The target was a bacterial ATPase.

Target sequence: MATTSDTSVRREVVVNAPVERAFAVFTERFDTWWPRDFQIAERPAQVFVMEPRAGGRWYERAADGTECEWGEVLAWEPPSRLLLAWRISASWQYDPGLLTEVDVRFTDAGDGRTRVVLEHRGLEQYGAEAGRMTGTFGSDGGWSRVLAGYAAVVSR

Starting nanobody, numbered sequentially along the chain: EVQLVESGGGLVQAGGSLRLSCAASGSISSSAKMRWYRQAPGKQRELVASINSGGTTYYVDSVKGRFTISRDNAENTLYLQMNSLKPEDTAVYYCWDLYIDNDYGAYWGQGTQVTVSS

A model of the two together, with the target as the first chain:
């Protein structure tokens, strides 16, 4: 049953891997599947990082060590749940006062498969931009594109 | 929906020059960031250069001093001037454009081939 908020985006994929692997690839192998053109800073990102703990950072790092924050890990509950703060403004800049949440849940789908459900919530925090941002994250180039890249890596 | 079309690629001898163009269907005066990427056969696509709306540029180390990114808002075109070309510059070059107002999103061109012979 879907939440009826106009300010959230929900997407799901079923991947051919058990829940532990689906979670590990999503988190520990984050850098291998996140779209490179989605880097936030001007300086080329060398690596995208998701720290494996509640209170951990979610960010990018350039070869010279310069970092650009994206947000934090709000909940770390392997193998079943990851909750992230996404603090990137509509102008594609880090804003520590902006809080939106990406809730990712991993459940057994049988036959060695996992259902991965991603819900990006709190998009009303974008204010006047909320409708546009909800549309963007919900478009083919938004979370659908991101999850397709993830699913491709999991299936290798 | 914004369309990007690259041109200006081709075959050139090492030490030569090429200028790539990227024509945008949307107004690039509304672009927040524009970038050139390249992809050599069997390799990952890599960032080459970027320019933001304020004119600030960035280049990867391998092209600094040889490549210049620029934009012409009146012609709705992004450029990459490539001088002192080397065989390792051989790749398909792609234009990338980010809009944060109208037509929000990131857009890719289809690419133009650059081949540098020794």
């Amino acid at each position: 049953m879907a939440t009826t908020s106009d300010t959230s985006v929900r997407r799901e994929v079923v991947v051919n891997a058990p829940v532990e692997r689906a979670f590990a690839v999503f988190t520990e192998r984050f850098d291998t599947w996140w779209p490179r053109d989605f880097q936030i800073a001007e300086r080329p990102a060398q690596v995208f990082v998701m720290e494996p703990r509640a209170g951990g950072r979610w960010y990018e790092r350039a070869a010279d060590g310069t970092e650009c924050e994206w947000g934090e890990v709000l909940a770390w509950e392997p193998p079943s749940r990851l909750l992230l703060a996404w603090r990137i403004s509509a102008s594609w800049q880090y804003d520590p006062g902006l809080l939106t949440e990406v809730d990712v849940r991993f459940t057994d789908a049988g036959d060695g498969r996992t259902r991965v459900v991603l819900e990006h919530r709190g998009l009303e925090q974008y204010g006047a931009e909320a409708g546009r941002m909800t549309g963007t994250f919900g478009s083919d180039g938004g979370w659908s594109r991101v999850l397709a890249g993830y699913a491709a890596v999991v299936s290798r | 929906e914004v369309q990007l079309v690259e041109s200006g690629g081709g075959l050139v001898q090492a030490g030569g020059s090429l200028r790539l163009s990227c024509a945008a269907s949307g107004s690039i005066s509304s672009s927040a960031k524009m970038r050139w990427y390249r992809q050599a056969p069997g390799k990952q696509r890599e960032l080459v250069a970027s320019i933001n709306s304020g004119g600030t540029t960035y280049y990867v180390d391998s092209v600094k001093g040889r490549f210049t990114i620029s934009r012409d808002n009146a012609e709705n075109t992004l450029y990459l001037q490539m001088n002192s070309l080397k065989p390792e510059d051989t790749a398909v070059y792609y234009c990338w454009d980010l809009y944060i107002d109208n037509d929000y999103g990131a857009y890719w061109g289809q690419g133009t081939q650059v081949t540098v012979s020794s």

All structures and binding outcomes were predicted from models of the complex, not measured.

## Candidate 1: K33N and Y58D

In the starting binder, the initial baseline, Lys33 in CDR1 formed a salt bridge with target Glu42, and Tyr58 in CDR2 lay against target Arg43 and Pro44. Substituting both was predicted to impair binding, and the baseline stayed. No reliable pose emerged. Losing the charge pair or the ring's contact could have been responsible.

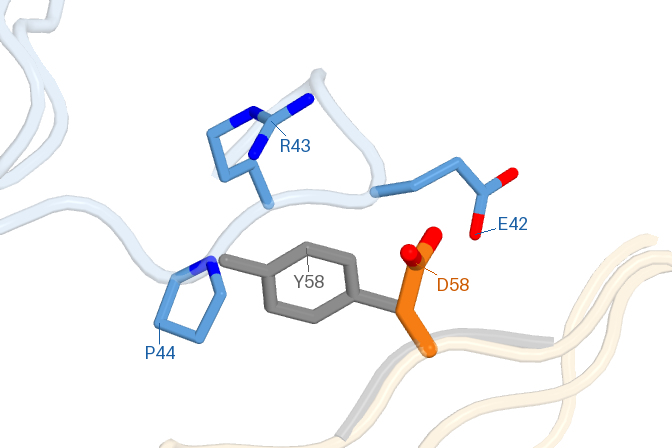
Y58D beside target Glu42, Arg43 and Pro44, with the old side chain gray, the new one orange and target residues blue. Each close-up shows one of several predicted models, with close polar atoms joined by dashes; the discussion ignores those that don't recur across predictions.

## Candidate 2: D101R

Binder Asp101 in CDR3 only grazed target Arg132. The substitution was predicted to be beneficial and entered the baseline. Arg101 made no lasting target contact, while binder Tyr104 lost its hydrogen bond to the backbone of target Ala90 and its packing against Met133. CDR3 may have settled differently, but the contacts did not explain the gain.

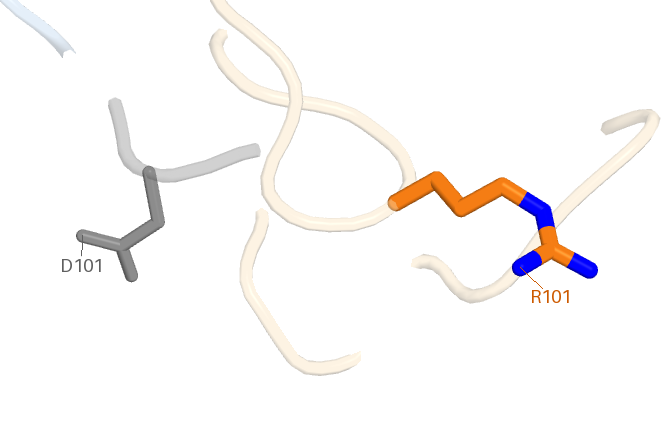
D101R, with no target residue near enough to be drawn.

## Candidate 3: R35G and L98I

Binder Arg35 in CDR1 hydrogen-bonded to the backbone of target Asp37 and Gln39, and Leu98 in CDR3 rested on target Trp92. This candidate ranked far worse and was dropped. Its placement was uncertain. Glycine has no side chain to supply those bonds, and isoleucine branches closer to the backbone than leucine, so either could have hurt.

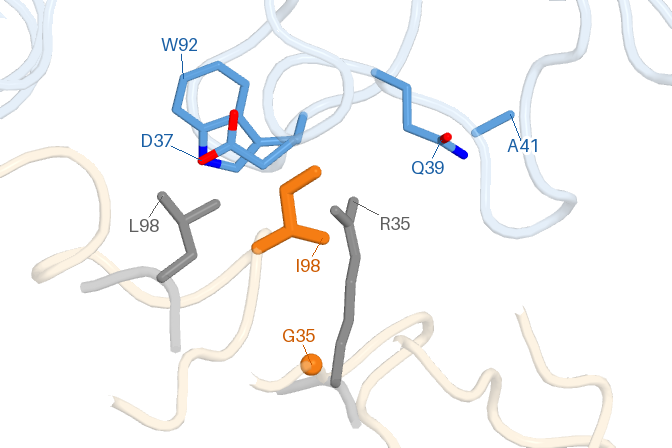
R35G and L98I near target Asp37, Gln39, Ala41 and Trp92.

## Candidate 4: L98V

Here the binder's Leu98, which contacted target Trp92, was shortened on its own. The candidate underperformed in silico, so leucine stayed. Val98 still met Trp92, but the pose shifted: binder Tyr99 and Arg101 gained contacts with target Met133 and Gly141, respectively, and framework Trp108 lost its hydrogen bond to target Asp37. The shorter side chain probably reached Trp92 only at some cost to the overall fit.

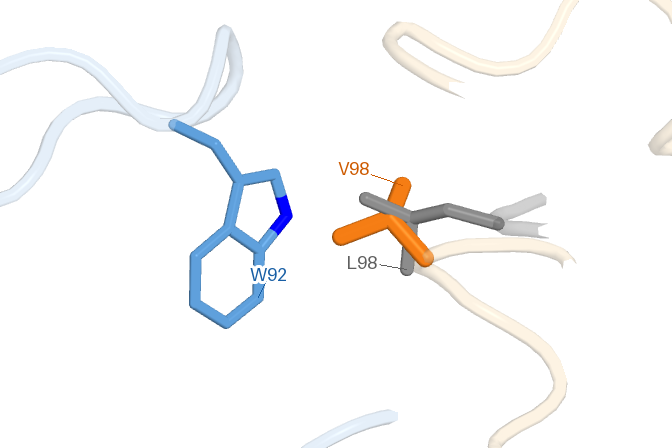
L98V beside target Trp92.

## Candidate 5: D103R and Y104W

In CDR3, Asp103 brushed target Arg132, while Tyr104 lay against Arg132 and Gly135 in a target helix. The pair was predicted to be strongly deleterious and was discarded. The model found no dependable pose. Arginine may have been repelled by Arg132, or tryptophan may have been too bulky against the helix.

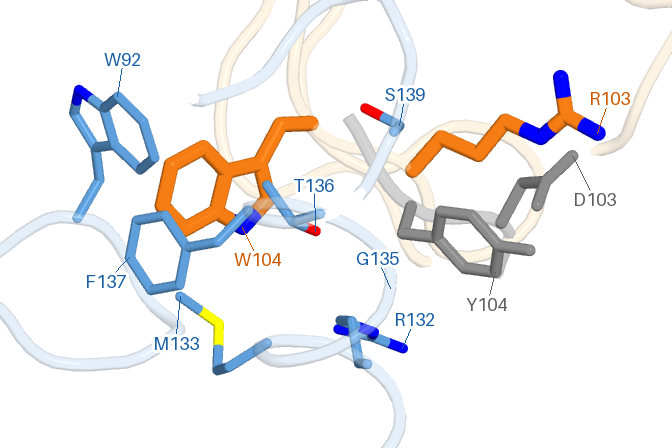
D103R and Y104W near target Arg132, Gly135 and Thr136.

## Candidate 6: Y58W and W96N

Binder Tyr58 covered target Glu42, Arg43 and Pro44. Trp96 in CDR3 both packed against and hydrogen-bonded to target Asp37. With both replaced, the design ranked far below the baseline and was set aside. It could not be placed with confidence. Asparagine can donate a hydrogen bond but lacks tryptophan's reach and broad face, though the larger ring at 58 may also have contributed.

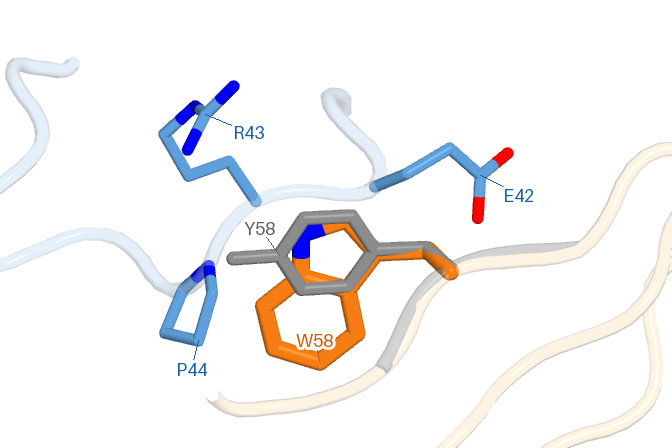
Y58W beside target Glu42, Arg43 and Pro44.

## Candidate 7: D103N and Y104I

These substitutions revisited binder Asp103, at the edge of target Arg132, and Tyr104, against Arg132 and Gly135. They were predicted to impair binding and were not kept. The pose was again unresolved. A flat ring may have suited the surface at glycine better than a branched side chain, although the lost negative charge could also have mattered.

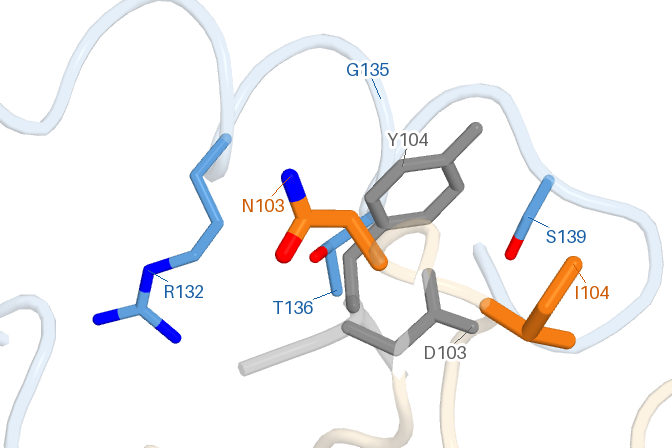
D103N and Y104I near target Arg132, Gly135, Thr136 and Ser139.

## Candidate 8: Y58V

The binder's Tyr58, spanning target Glu42 through Pro44, was changed alone to valine. Predicted binding fell sharply, and the baseline stood. No credible pose was obtained. Valine probably gave up the ring's broad contact without offering a polar interaction to this charged loop.

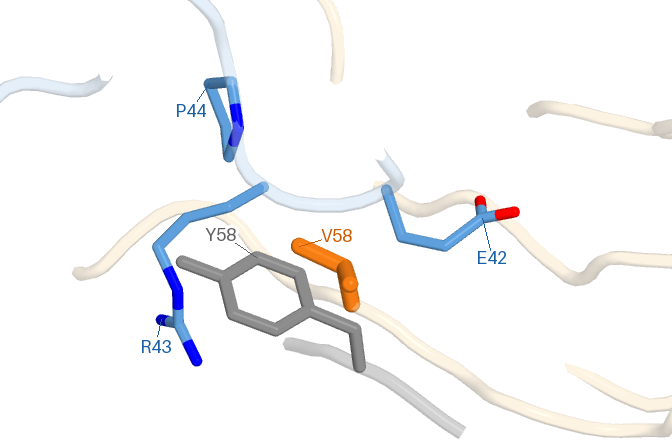
Y58V beside target Glu42, Arg43 and Pro44.

## Candidate 9: K33R

In the baseline, Lys33 paired with target Glu42, hydrogen-bonded to the Ile40 backbone and leaned on Trp92. Arginine in its place underperformed badly in silico and was rejected. The binder had no well-defined placement. Positive charge alone was evidently insufficient, and lysine's compact tip may have fitted among these partners where a wide guanidinium group could not.

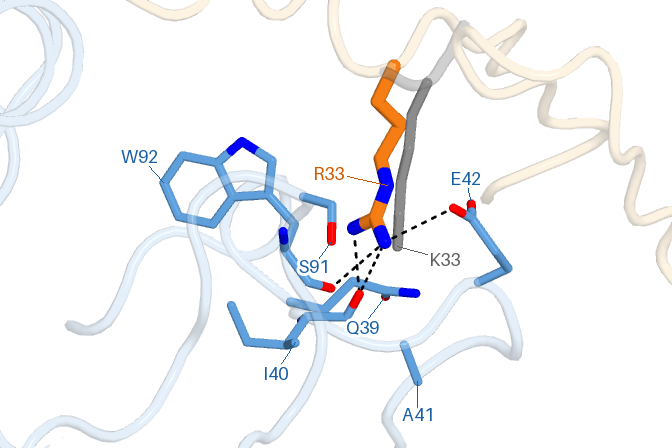
K33R among target Ile40, Glu42 and Trp92.

## Candidate 10: S50T and G105I

Binder Ser50 in CDR2 hydrogen-bonded to target Glu42, and the backbone of Gly105 in CDR3 bonded to target Thr136. The combination was predicted to be highly deleterious and went no further. No trustworthy pose resulted. Both substitutions added branched bulk at close contacts, so crowding at either site was plausible.

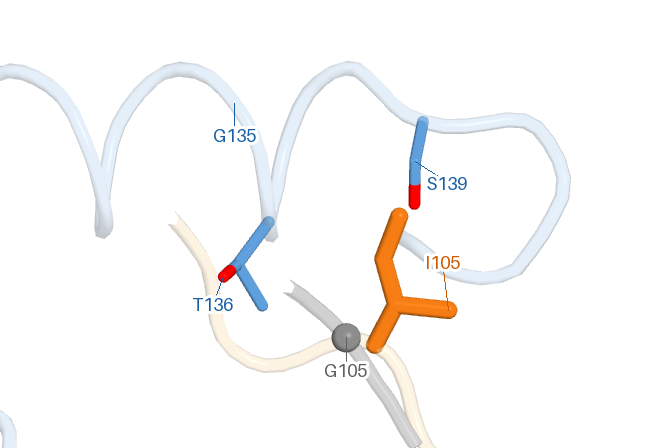
G105I near target Gly135, Thr136 and Ser139.

## Candidate 11: Y99T and Y104A

Tyr99 in CDR3 hydrogen-bonded to the backbone of target Ala90 and contacted Ala90 and Arg132, while binder Tyr104 lay on Arg132 and Gly135. Replacing both ranked far worse, so the tyrosines remained. The modeled placement was unreliable. Two small side chains probably left much of this surface uncovered, though their separate effects were unknown.

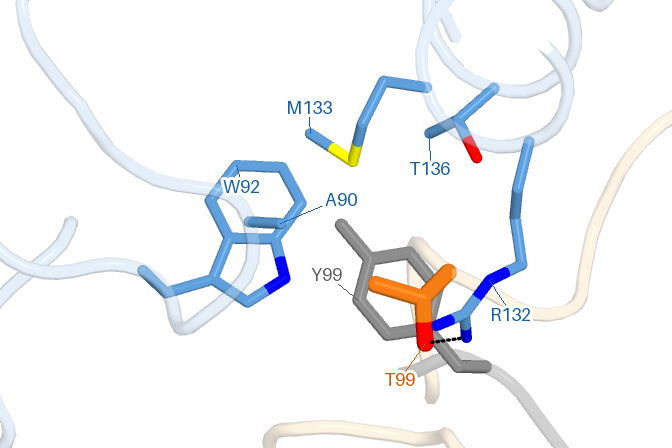
Y99T near target Ala90, Trp92, Arg132 and Met133.

## Candidate 12: L98I and Y99Q

Binder Leu98 touched target Trp92, and its neighbor Tyr99 engaged target Ala90 and Arg132. These substitutions were predicted to impair binding severely and were abandoned. No convincing pose formed. Together with candidates 3 and 4, this suggested that branching near the backbone suited position 98 poorly, but isoleucine was never tested alone, and the missing ring at 99 was another possible cause.

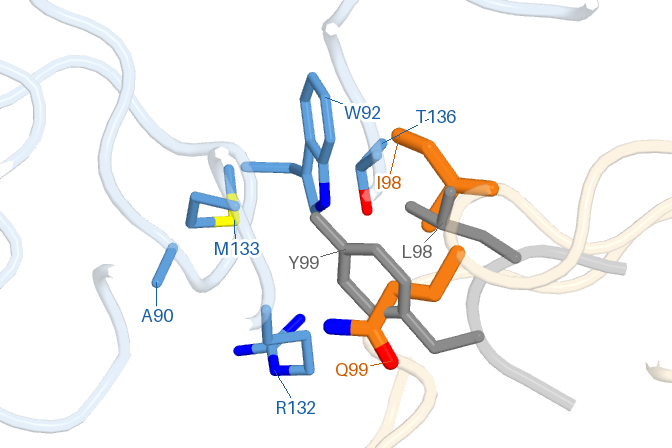
L98I and Y99Q near target Ala90, Trp92 and Arg132.

## Candidate 13: W96R

Binder Trp96, which packed on and hydrogen-bonded to target Asp37, was the only residue changed. The candidate fell far behind in silico, leaving the baseline intact. Its pose remained uncertain. Although arginine could in principle pair with aspartate, the site seemed to need the rigid shape of the indole ring, a reading also consistent with candidate 6.

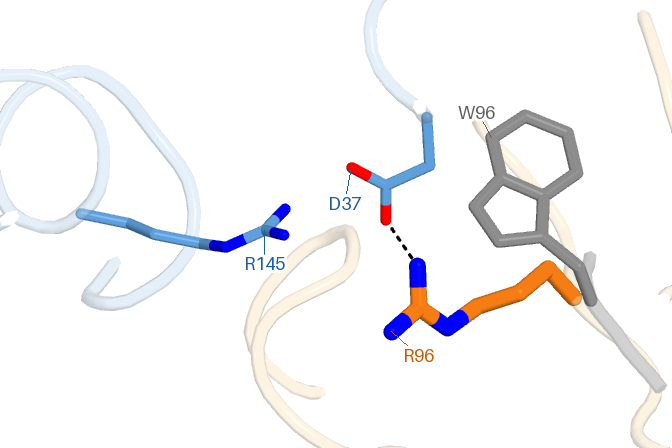
W96R near target Asp37 and Arg145.

## Candidate 14: I51R and Y58D

In CDR2, Ile51 had no persistent target contact, whereas Tyr58 lay across target Glu42, Arg43 and Pro44. The pair was predicted to improve binding greatly and was carried into the baseline.

Asp58 formed a salt bridge with Arg43 and still packed against Glu42 and Arg43, while Arg51 only skimmed Glu42. Binder Ser50 gained packing and a backbone hydrogen bond with Glu42, and Lys33 gained a bond to the backbone of target Trp92. Framework Val60 lost contact with Pro44.

The new charge pair plausibly supplied what valine could not, although neither substitution was tested alone. Y58D had also appeared in candidate 1, on an earlier baseline and without Lys33, so its value probably depended on its surroundings.

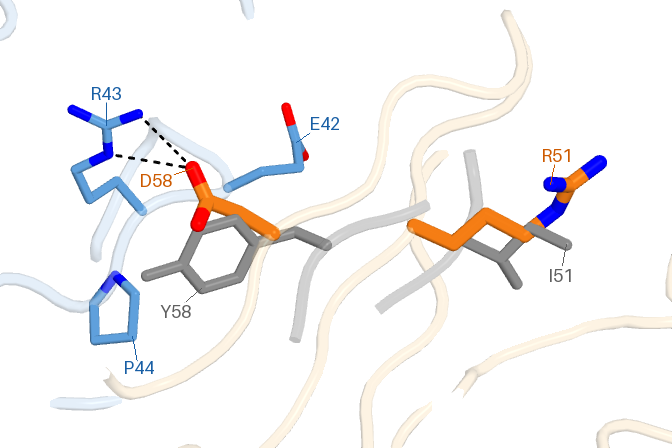
I51R and Y58D near target Glu42, Arg43 and Pro44.

## Candidate 15: R51S and I100E

Binder Arg51 made only marginal contact with target Glu42, and Ile100 in CDR3 had no consistent partner in this baseline. The candidate ranked better, and both substitutions were kept.

Glu100 formed a salt bridge with target Arg132, hydrogen-bonded to Trp92 and Thr136, and packed against Trp92 and Arg132. The backbone of Ser51 bonded to Glu42, which binder Thr56 now also touched, while Lys33 lost its bond to the Trp92 backbone. Glutamate probably suited this polar, positively charged site, but the gain could not be divided between the two changes.

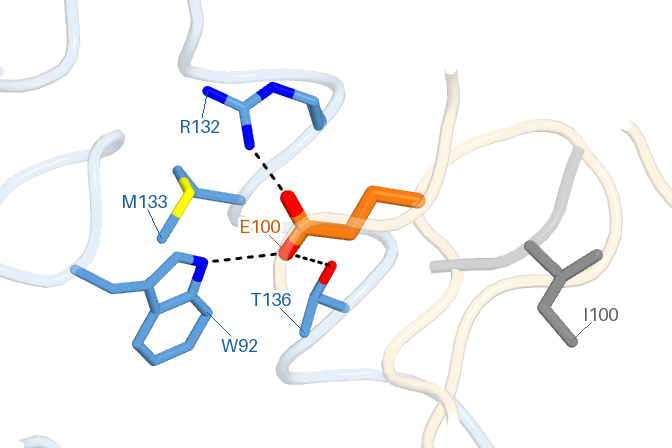
I100E among target Trp92, Arg132, Met133 and Thr136.

## The resulting design

Candidate 15 was the best overall. Carrying I51S, Y58D, I100E and D101R relative to the start, it ranked far better than the original nanobody and had a confidently predicted interface.

Final sequence: EVQLVESGGGLVQAGGSLRLSCAASGSISSSAKMRWYRQAPGKQRELVASSNSGGTTDYVDSVKGRFTISRDNAENTLYLQMNSLKPEDTAVYYCWDLYERNDYGAYWGQGTQVTVSS

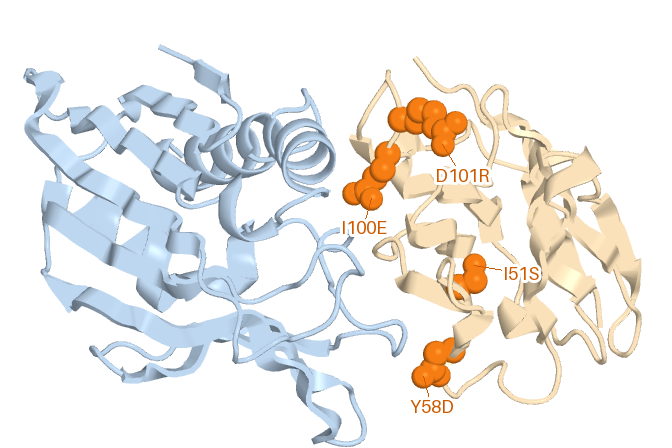
The final complex, with the target pale blue, the binder pale orange and side chains differing from the start shown as orange spheres.

## What the predictions favored

Along the target loop from Asp37 to Pro44, the predictions favored lysine at binder position 33 for Glu42, arginine at 35 for the loop's backbone, and tryptophan at 96 for Asp37. Serines at 50 and 51 bonded with Glu42, and framework Leu47 covered Pro44. Aspartate at 58 suited target Arg43 in the company of the other retained residues, despite the like charge of binder Lys64 nearby.

Around target Trp92 and the helix bearing Arg132 and Thr136, they favored leucine at binder position 98, glutamate at 100 and tyrosine at 104, although the support for the last two came only from paired substitutions. Arginine at 101 helped without an evident contact.

The clearest things to avoid were arginine at 33 or 96 and valine at 58 or 98. Paired substitutions also cautioned against removing Arg35 or Tyr99 and against enlarging Ser50 or Gly105. Overall, the models favored acidic partners for the target's Arg43 and Arg132, with the shapes of the binder's central side chains preserved.